# Designing a nanobody against a bacterial PadR-family transcriptional regulator

Target sequence: MPSRSIDLPQGTLDLLILRTLSLEPLHGWAVSERIQQISSDVLQVQQGSLYPALHRLERRGWIKARWGTSENNRKAKFYELTKAGRRQLEIEQDAWAKLTAAVSQVLGTA

Starting nanobody, numbered sequentially along the chain: QVQLQESGGGLVQAGGSLRLSCAASGNPYDLIFMGWYRQAPGKEREFVAAIDIDGSTDYADSVKGRFTISRDNAKNTVYLQMNSLKPEDTAVYYCASLWMDYWGQGTQVTVSS

Predicted structure:
């Protein structure tokens, strides 16, 4: 049980992608690695979920993609947060903070 | 786990055309971003063209306007149409998966003057 990763709730991957890209632009594989690194491997990004989420966020105008060259001199698709994406991230982070606090109060009542 | 097999290389006269194919198999998530690189004798491998699964493309300046990358997602095949070939295009051409860094074995293209 302690070594099992936690399944992401629906829609949570989008929030994590936005948060990760708020730190720096990244190519797609690096986004997955950063989420796992920041969560100390507690969160696992399922391989089949990552590109659909990136594509959805791009269609909504919250991230944008460009072809670029990585540090290893390799062509890659880089993603970065737009102004609209940064604003949406703030909204979603505030909502998440309120939800988790409320849930914690309920679970902590003695 | 990804397998990439290039074909269509050969000898062609300057000004001619060739179409390279890359048959791909493996995890579909490793095939979202595909591309072509080339390596001439004594030179480093260089970028030629890239394509994503939605058809967005990018090209090296040296081939732009002459080469066209395309893909057939039903057949898991990526193509490189090479027109107006020049002797400096002579190289081994490699198909690549750009998401997970997989490479094919390469196909030789030789352009004679």
């Amino acid at each position: 049980m302690p070594s099992r990763s936690i399944d992401l709730p629906q829609g949570t991957l989008d929030l994590l992608i936005l948060r990760t890209l708020s730190l720096e632009p990244l190519h797609g594989w690096a986004v997955s690695e950063r989420i796992q690194q920041i969560s100390s491997d507690v969160l696992q990004v399922q391989q089949g979920s990552l590109y659909p989420a990136l594509h959805r966020l791009e269609r909504r105008g919250w991230i944008k993609a460009r072809w670029g060259t990585s540090e290893n001199n390799r062509k890659a698709k880089f993603y970065e947060l737009t102004k609209a994406g940064r604003r949406q991230l703030e909204i979603e982070q505030d909502a998440w903070a309120k939800l988790t606090a409320a849930v914690s109060q309920v679970l902590g009542t003695a | 786990q990804v397998q990439l097999q290039e074909s269509g290389g050969g000898l062609v006269q300057a000004g001619g055309s060739l179409r390279l194919s890359c048959a791909a198999s493996g995890n579909p998530y490793d095939l979202i971003f595909m591309g072509w690189y080339r390596q001439a004798p004594g030179k480093e491998r260089e970028f030629v063209a890239a394509i994503d699964i939605d058809g967005s493309t990018d090209y090296a300046d040296s081939v732009k306007g002459r080469f066209t990358i395309s893909r057939d997602n039903a057949k898991n095949t990526v193509y490189l149409q090479m027109n107006s070939l020049k002797p400096e295009d002579t190289a081994v051409y490699y198909c690549a998966s750009l998401w997970m860094d997989y490479w094919g074995q390469g196909t030789q293209v030789t352009v004679s003057s």

All structures and effects on binding described here are computed predictions, not laboratory measurements.

## N27H + I32F + A50F

This variant comes out far behind the starting design in the prediction and cannot be placed reliably on the target. Originally, binder Asn27 makes no stable contact, Ile32 rests on target Tyr51, and Ala50 rests on target Trp67. Phenylalanine may overcrowd a site that alanine fills, though the substitutions cannot be judged separately.

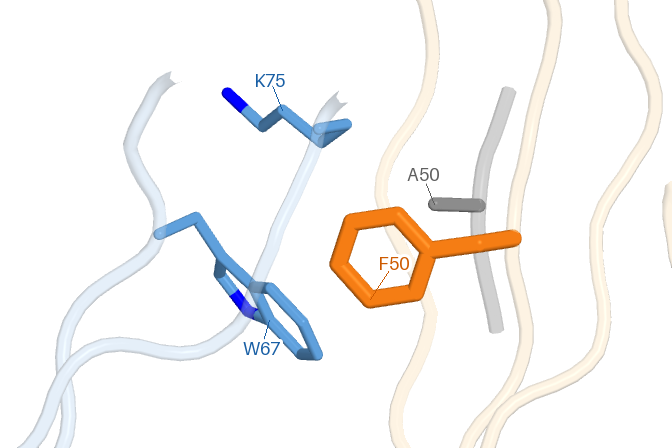
A50F beside target Trp67 and Lys75, with the old side chain gray, the new one orange and target residues blue. Only one of the repeated predictions is pictured each time, with dashes for its possible hydrogen bonds; the discussion ignores those that don't recur across predictions.

## D54Y + S56M + D58Y

The prediction puts this variant far behind, without a dependable binding mode. In the parent sequence, the best design so far, CDR2 residue Asp54 hydrogen-bonds to target Tyr51 and His55, Ser56 hydrogen-bonds to target Trp67, and Asp58 forms a salt bridge with target Lys75. Large neutral replacements plausibly disrupt this polar surface.

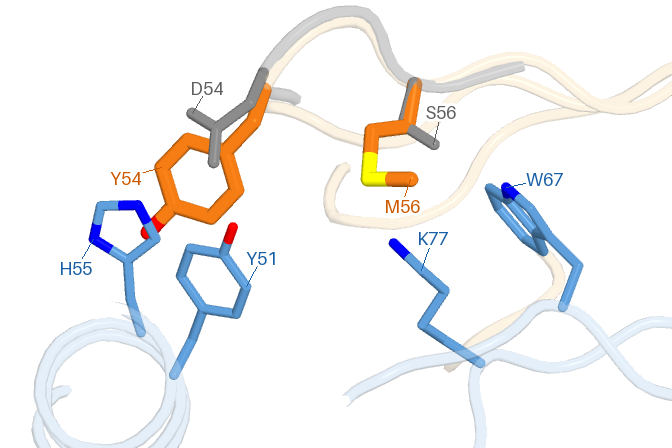
D54Y and S56M overlaid on the parent pose, near target Tyr51, His55, Trp67 and Lys77.

## Y29D + I32Y

These CDR1 substitutions come out about level in the prediction, so the parent sequence stays. Binder Tyr29 lies against target Gln47 and Gly48, whereas Asp29 only grazes Gly48 and Pro52. Tyr32 keeps the contact with target Tyr51 and extends to Pro52 and His55, while binder Ile53 loses Tyr51. Gains and losses may cancel.

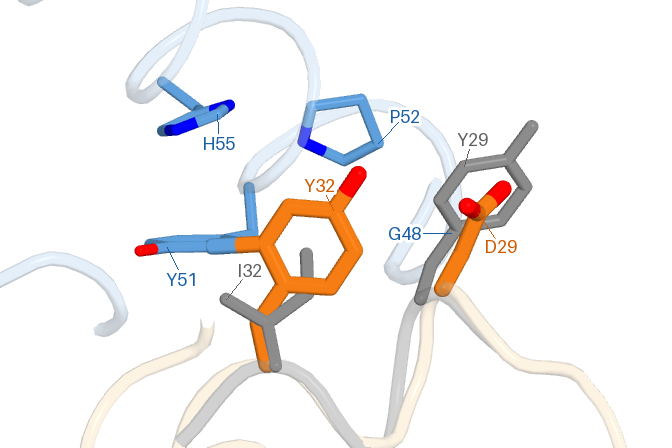
Y29D and I32Y near target Gly48, Tyr51, Pro52 and His55, with the old binder overlaid on the new pose.

## D30F + D52V

The pair falls far behind in the prediction, and its placement is uncertain. Binder Asp30 normally hydrogen-bonds to target Gln47, while Asp52 sits against target Trp67 and pairs with Lys77. Neither new side chain can make those polar bonds, and valine could leave the lysine's charge uncompensated.

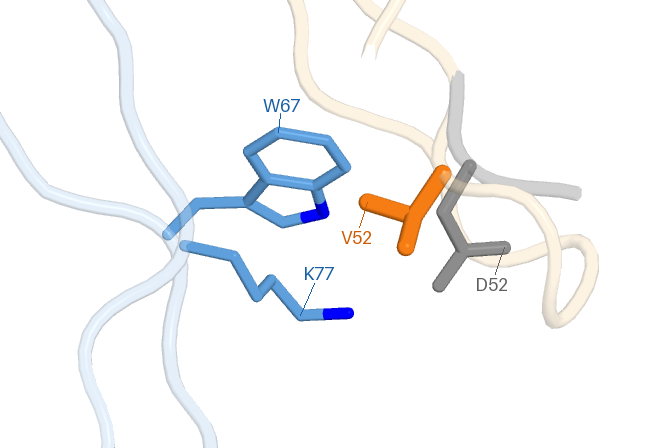
D52V overlaid on the parent pose, beside target Trp67 and Lys77.

## D30L + D58E + M100V

This combination comes out behind in the prediction. Binder Leu30 loses hold of target Gln47, and in CDR3, Val100 gives up methionine's contact with target Trp29 and merely brushes Gln47. Glu58 preserves the salt bridge to target Lys75, so the other losses are the more visible explanation.

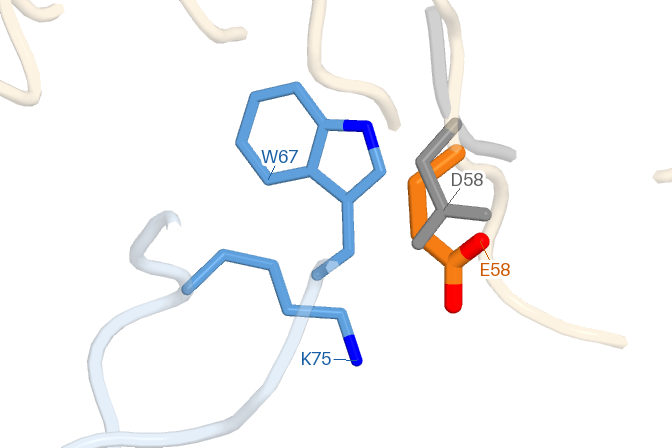
D58E beside target Trp67 and Lys75.

## D30R + I53L + D58S

The parent sequence stays ahead of this variant in the prediction. Binder Arg30 scarcely reaches target Gln47, while Leu53 rests on target Tyr51 as isoleucine does. Ser58 still touches target Trp67 but has no charge to offer Lys75, which also loses binder Leu98. Weaker engagement of that lysine may contribute.

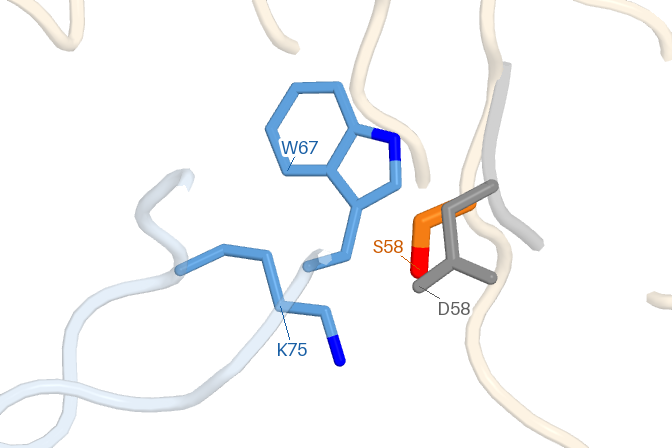
D58S beside target Trp67 and Lys75.

## D52M + S56W

In the prediction this variant lands far behind, with no trustworthy pose. Methionine removes the binder charge facing target Lys77, and tryptophan replaces a small hydrogen-bonding serine beside target Trp67. Lost charge pairing, crowding or both could be responsible.

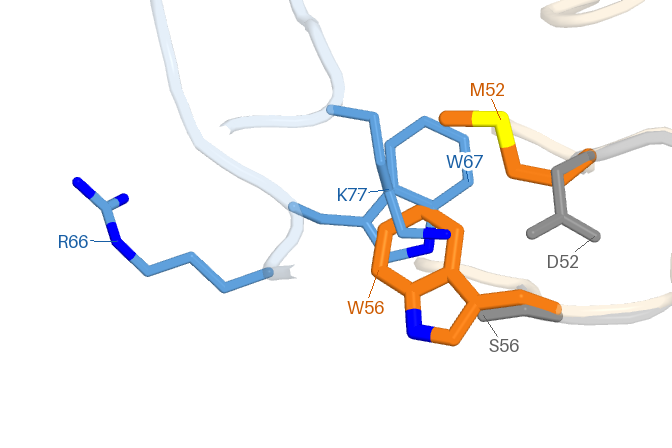
D52M and S56W overlaid on the parent pose, near target Arg66, Trp67 and Lys77.

## L98Q + W99Y + D101E

These CDR3 substitutions leave the variant far behind in the prediction, with its position unresolved. In the parent sequence, Leu98 touches target Lys75 and bonds through its backbone to Arg74, Trp99 lies against target Gly28 and Leu50, and Asp101 pairs with target Arg74. Glutamine and tyrosine offer less nonpolar surface, which may suit this patch poorly.

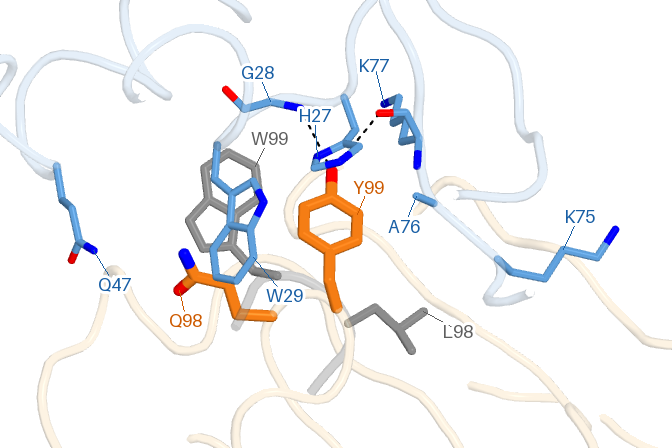
W99Y and L98Q near target His27, Gly28, Trp29, Gln47, Lys75, Ala76 and Lys77.

## D30W + I32L + D54E

Here the variant comes out behind in the prediction. Binder Trp30 finds no lasting contact, and Leu32 retains target Tyr51. The longer Glu54 keeps a hydrogen bond to target His55, loses the one to Tyr51, and brings its negative charge near target Glu58, where repulsion is possible.

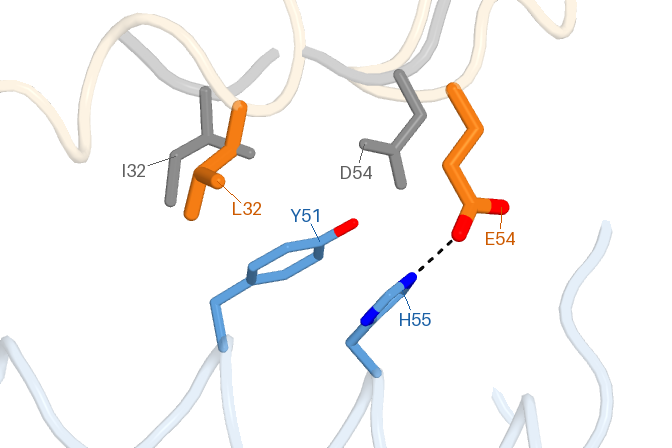
D54E and I32L beside target Tyr51 and His55.

## S56L + L98F

The prediction places this pair behind the parent sequence. Binder Leu56 lies against target Trp67 and bonds to it through the backbone. Phe98 touches target Trp67 and Lys75, but the backbone bond from position 98 to Arg74 disappears. Since phenylalanine has the same backbone groups as leucine, the loop may have shifted.

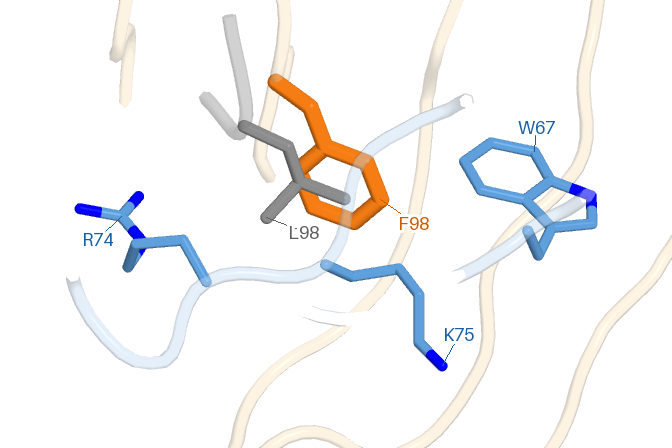
L98F among target Trp67, Arg74 and Lys75.

## F33Y + D54A

This variant also trails in the prediction. Binder Tyr33 keeps phenylalanine's contacts with target Trp67 and Lys77, loses Tyr51, and gains a hydrogen bond to target Tyr79. Ala54 cannot hydrogen-bond to target Tyr51 or His55 as aspartate does. The new bond apparently fails to offset the combined changes.

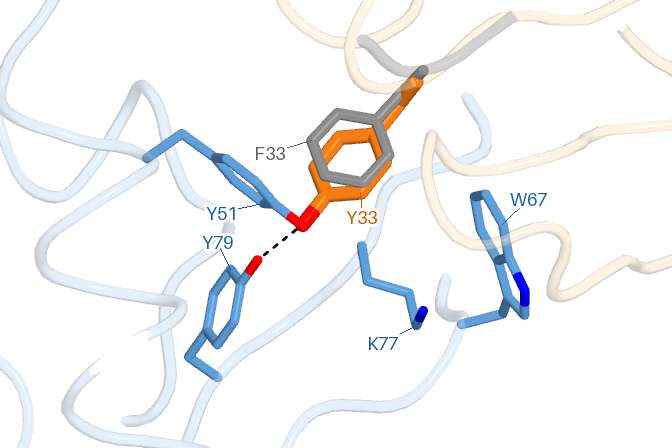
F33Y among target Tyr51, Trp67, Lys77 and Tyr79.

## D30L + D101E

Together these come out behind in the prediction. Binder Leu30 again loses target Gln47. Glu101 touches target Arg74 but no longer forms a salt bridge, so conserving a charge does not necessarily conserve its geometry. Which change matters more is unclear.

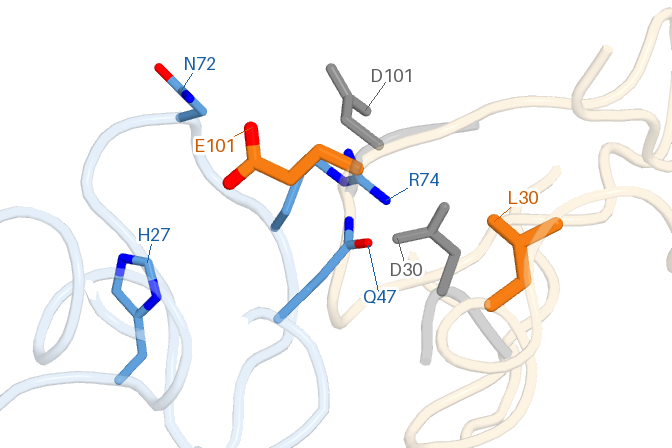
D101E and D30L near target His27, Gln47, Asn72 and Arg74.

## D52I + L98I + W99M

The variant drops far behind in the prediction and finds no convincing pose. Binder Ile52 cannot pair with target Lys77, Ile98 adds branching next to a backbone that bonds to target Arg74, and Met99 removes the broad ring against target Gly28 and Leu50. Any of these could unsettle the interface.

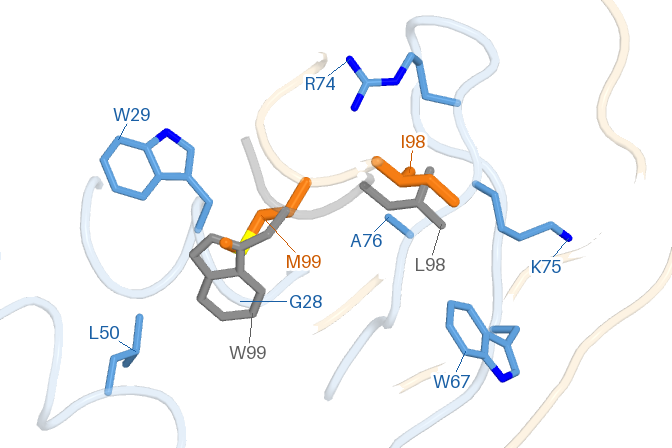
W99M and L98I overlaid on the parent pose, near target Gly28, Trp29, Leu50, Trp67, Arg74, Lys75 and Ala76.

## Y29D + F33I + D101I

This variant comes out ahead in the prediction and becomes the parent sequence, carrying all three substitutions forward. Binder Asp29 now stays against target Gln47 and Gly48 and hydrogen-bonds to the Gly48 backbone. The smaller Ile33 keeps target Trp67 and Lys77 but releases Tyr51. Ile101 rests on target Arg74 without a salt bridge, plausibly using the arginine's hydrocarbon stem.

Binder Trp99 also reaches target Leu54, while Leu98 loses target Lys75. Repacking may explain the gain, but no substitution can be credited alone.

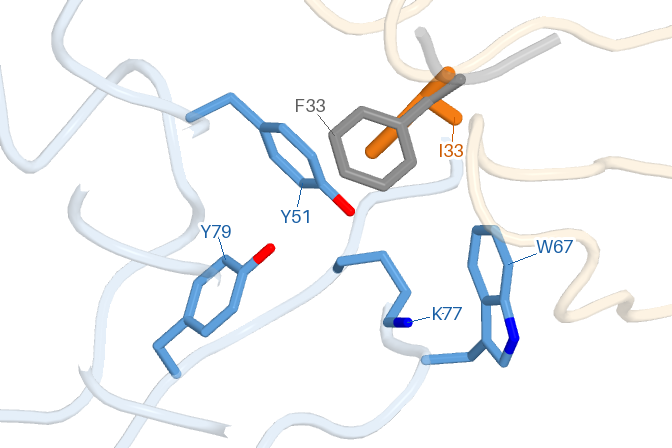
F33I among target Tyr51, Trp67, Lys77 and Tyr79.

## I33V + I51R + S56V

Against the new parent sequence, this variant comes out far behind in the prediction. The shorter binder Val33 keeps target Trp67 but loses Lys77, and Val56 cannot make serine's hydrogen bond to Trp67. Binder position 51 only skims Trp67 as either isoleucine or arginine. These modest contact changes do not fully explain so large a drop.

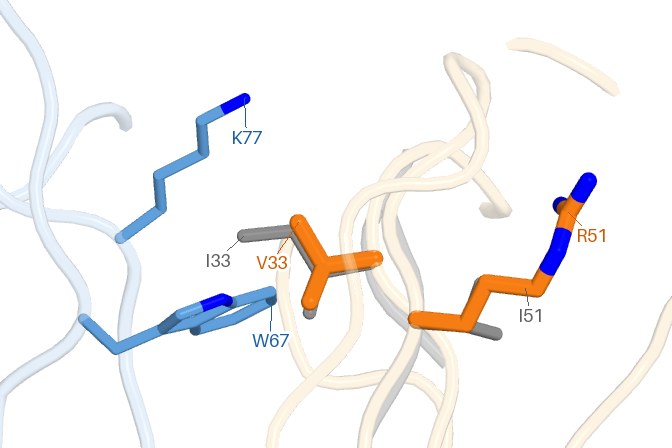
I33V and I51R near target Trp67 and Lys77.

## I33D + W99F + I101D

The prediction has this variant behind. Binder Asp33 loses target Lys77 despite its complementary charge. Phe99 keeps target Gly28 and Leu50 and gains Trp29, but lacks tryptophan's reach to Tyr51 and Leu54. Binder Thr57 also loses its backbone bond to target Trp67. Asp101 restores the salt bridge with target Arg74, which apparently cannot compensate.

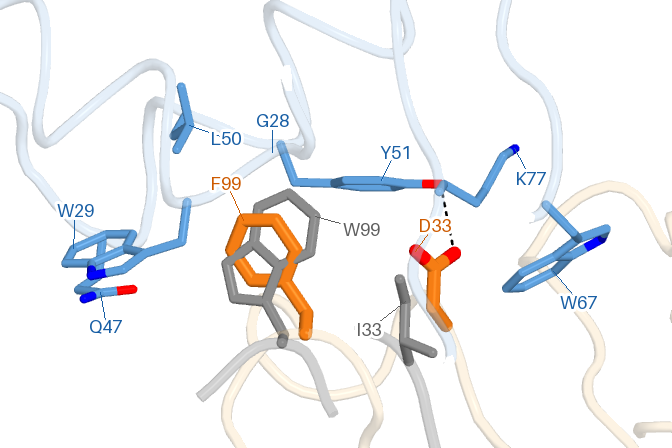
W99F and I33D near target Gly28, Trp29, Gln47, Leu50, Tyr51, Trp67 and Lys77.

## S56R + M100F

These finish roughly even with the parent sequence in the prediction and are not kept. Binder Arg56 trades serine's bond to target Trp67 for a salt bridge with target Glu58, but approaches the positive Lys77, so attraction and repulsion may balance. Phe100 keeps target Trp29 and adds Gln47.

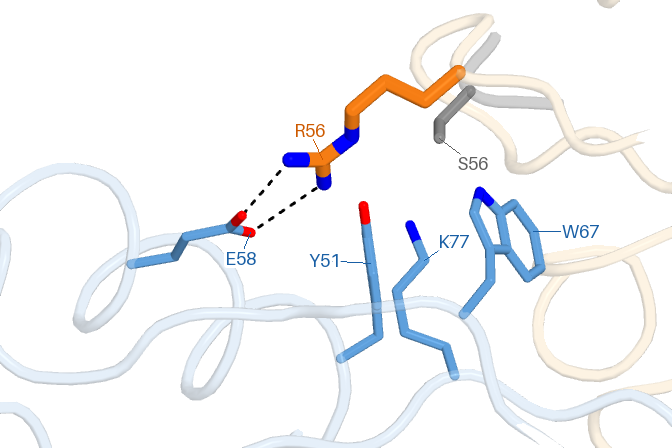
S56R among target Tyr51, Glu58, Trp67 and Lys77.

## I32P + I53L

This pair moves ahead in the prediction, and both substitutions are kept. Binder Pro32 and Leu53 rest on target Tyr51, as both isoleucines do. Binder Asp52 now touches and hydrogen-bonds to that tyrosine, while Asp54 loses its earlier bonds to target Tyr51 and His55 and approaches Glu58. Binder Asp30 releases target Gln47.

Proline restricts the backbone and may help shape CDR1 around Tyr51. Neither substitution is tested alone, however, and I53L also appears in an earlier variant that falls behind.

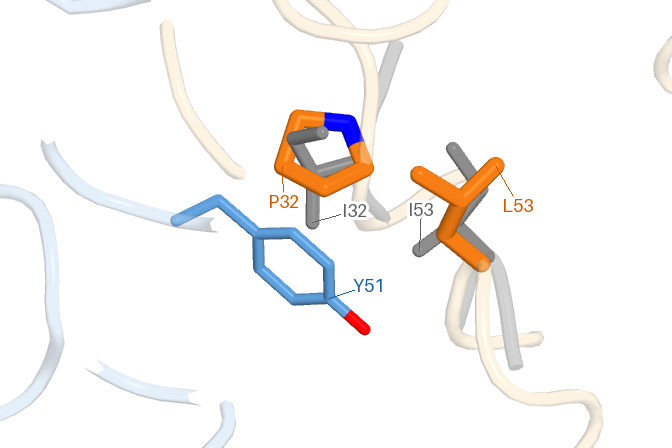
I32P and I53L beside target Tyr51.

## Y29D + I32P + F33I + I53L + D101I

The best design overall combines these substitutions. It comes out far ahead of the start in the prediction, and its modelled interface is moderately confident.

Final sequence: QVQLQESGGGLVQAGGSLRLSCAASGNPDDLPIMGWYRQAPGKEREFVAAIDLDGSTDYADSVKGRFTISRDNAKNTVYLQMNSLKPEDTAVYYCASLWMIYWGQGTQVTVSS

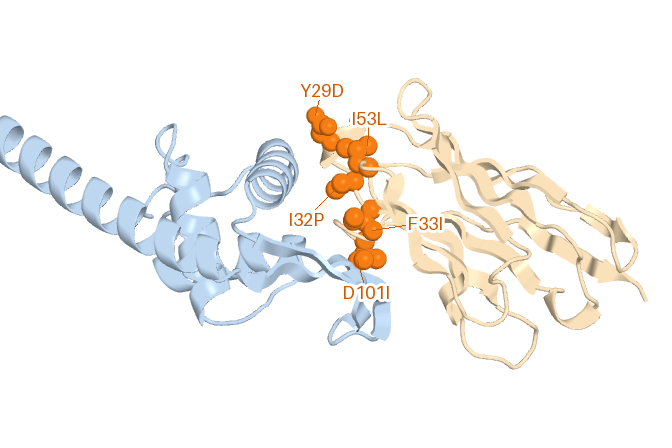
The final complex, with the target pale blue, the binder pale orange and substituted side chains as orange spheres.

## What the target wants from a binder

On the target's helices, the predictions favor nonpolar cover: binder Pro32 and Leu53 on Tyr51, the broad Trp99 ring across Gly28, Leu50, Tyr51 and Leu54, and a long side chain such as Met100 on Trp29 and Gln47.

On its strands, they favor compact side chains and well-placed negative charge. Binder Ile33 and Ala50 meet target Trp67, which also bonds to the Thr57 backbone. Binder Asp52 and Asp54 pair with target Lys77, and Ser56 hydrogen-bonds to it. Binder Asp58 pairs with target Lys75, supported by framework Tyr37 and Phe47. Target Arg74 accepts nonpolar Ile101 without needing a salt bridge.

The predictions argue against making binder position 52 hydrophobic, shrinking Trp99, replacing Leu98 or Asp58, or putting valine or aspartate at 33. Every variant with one of these changes falls behind, although each carries other substitutions too.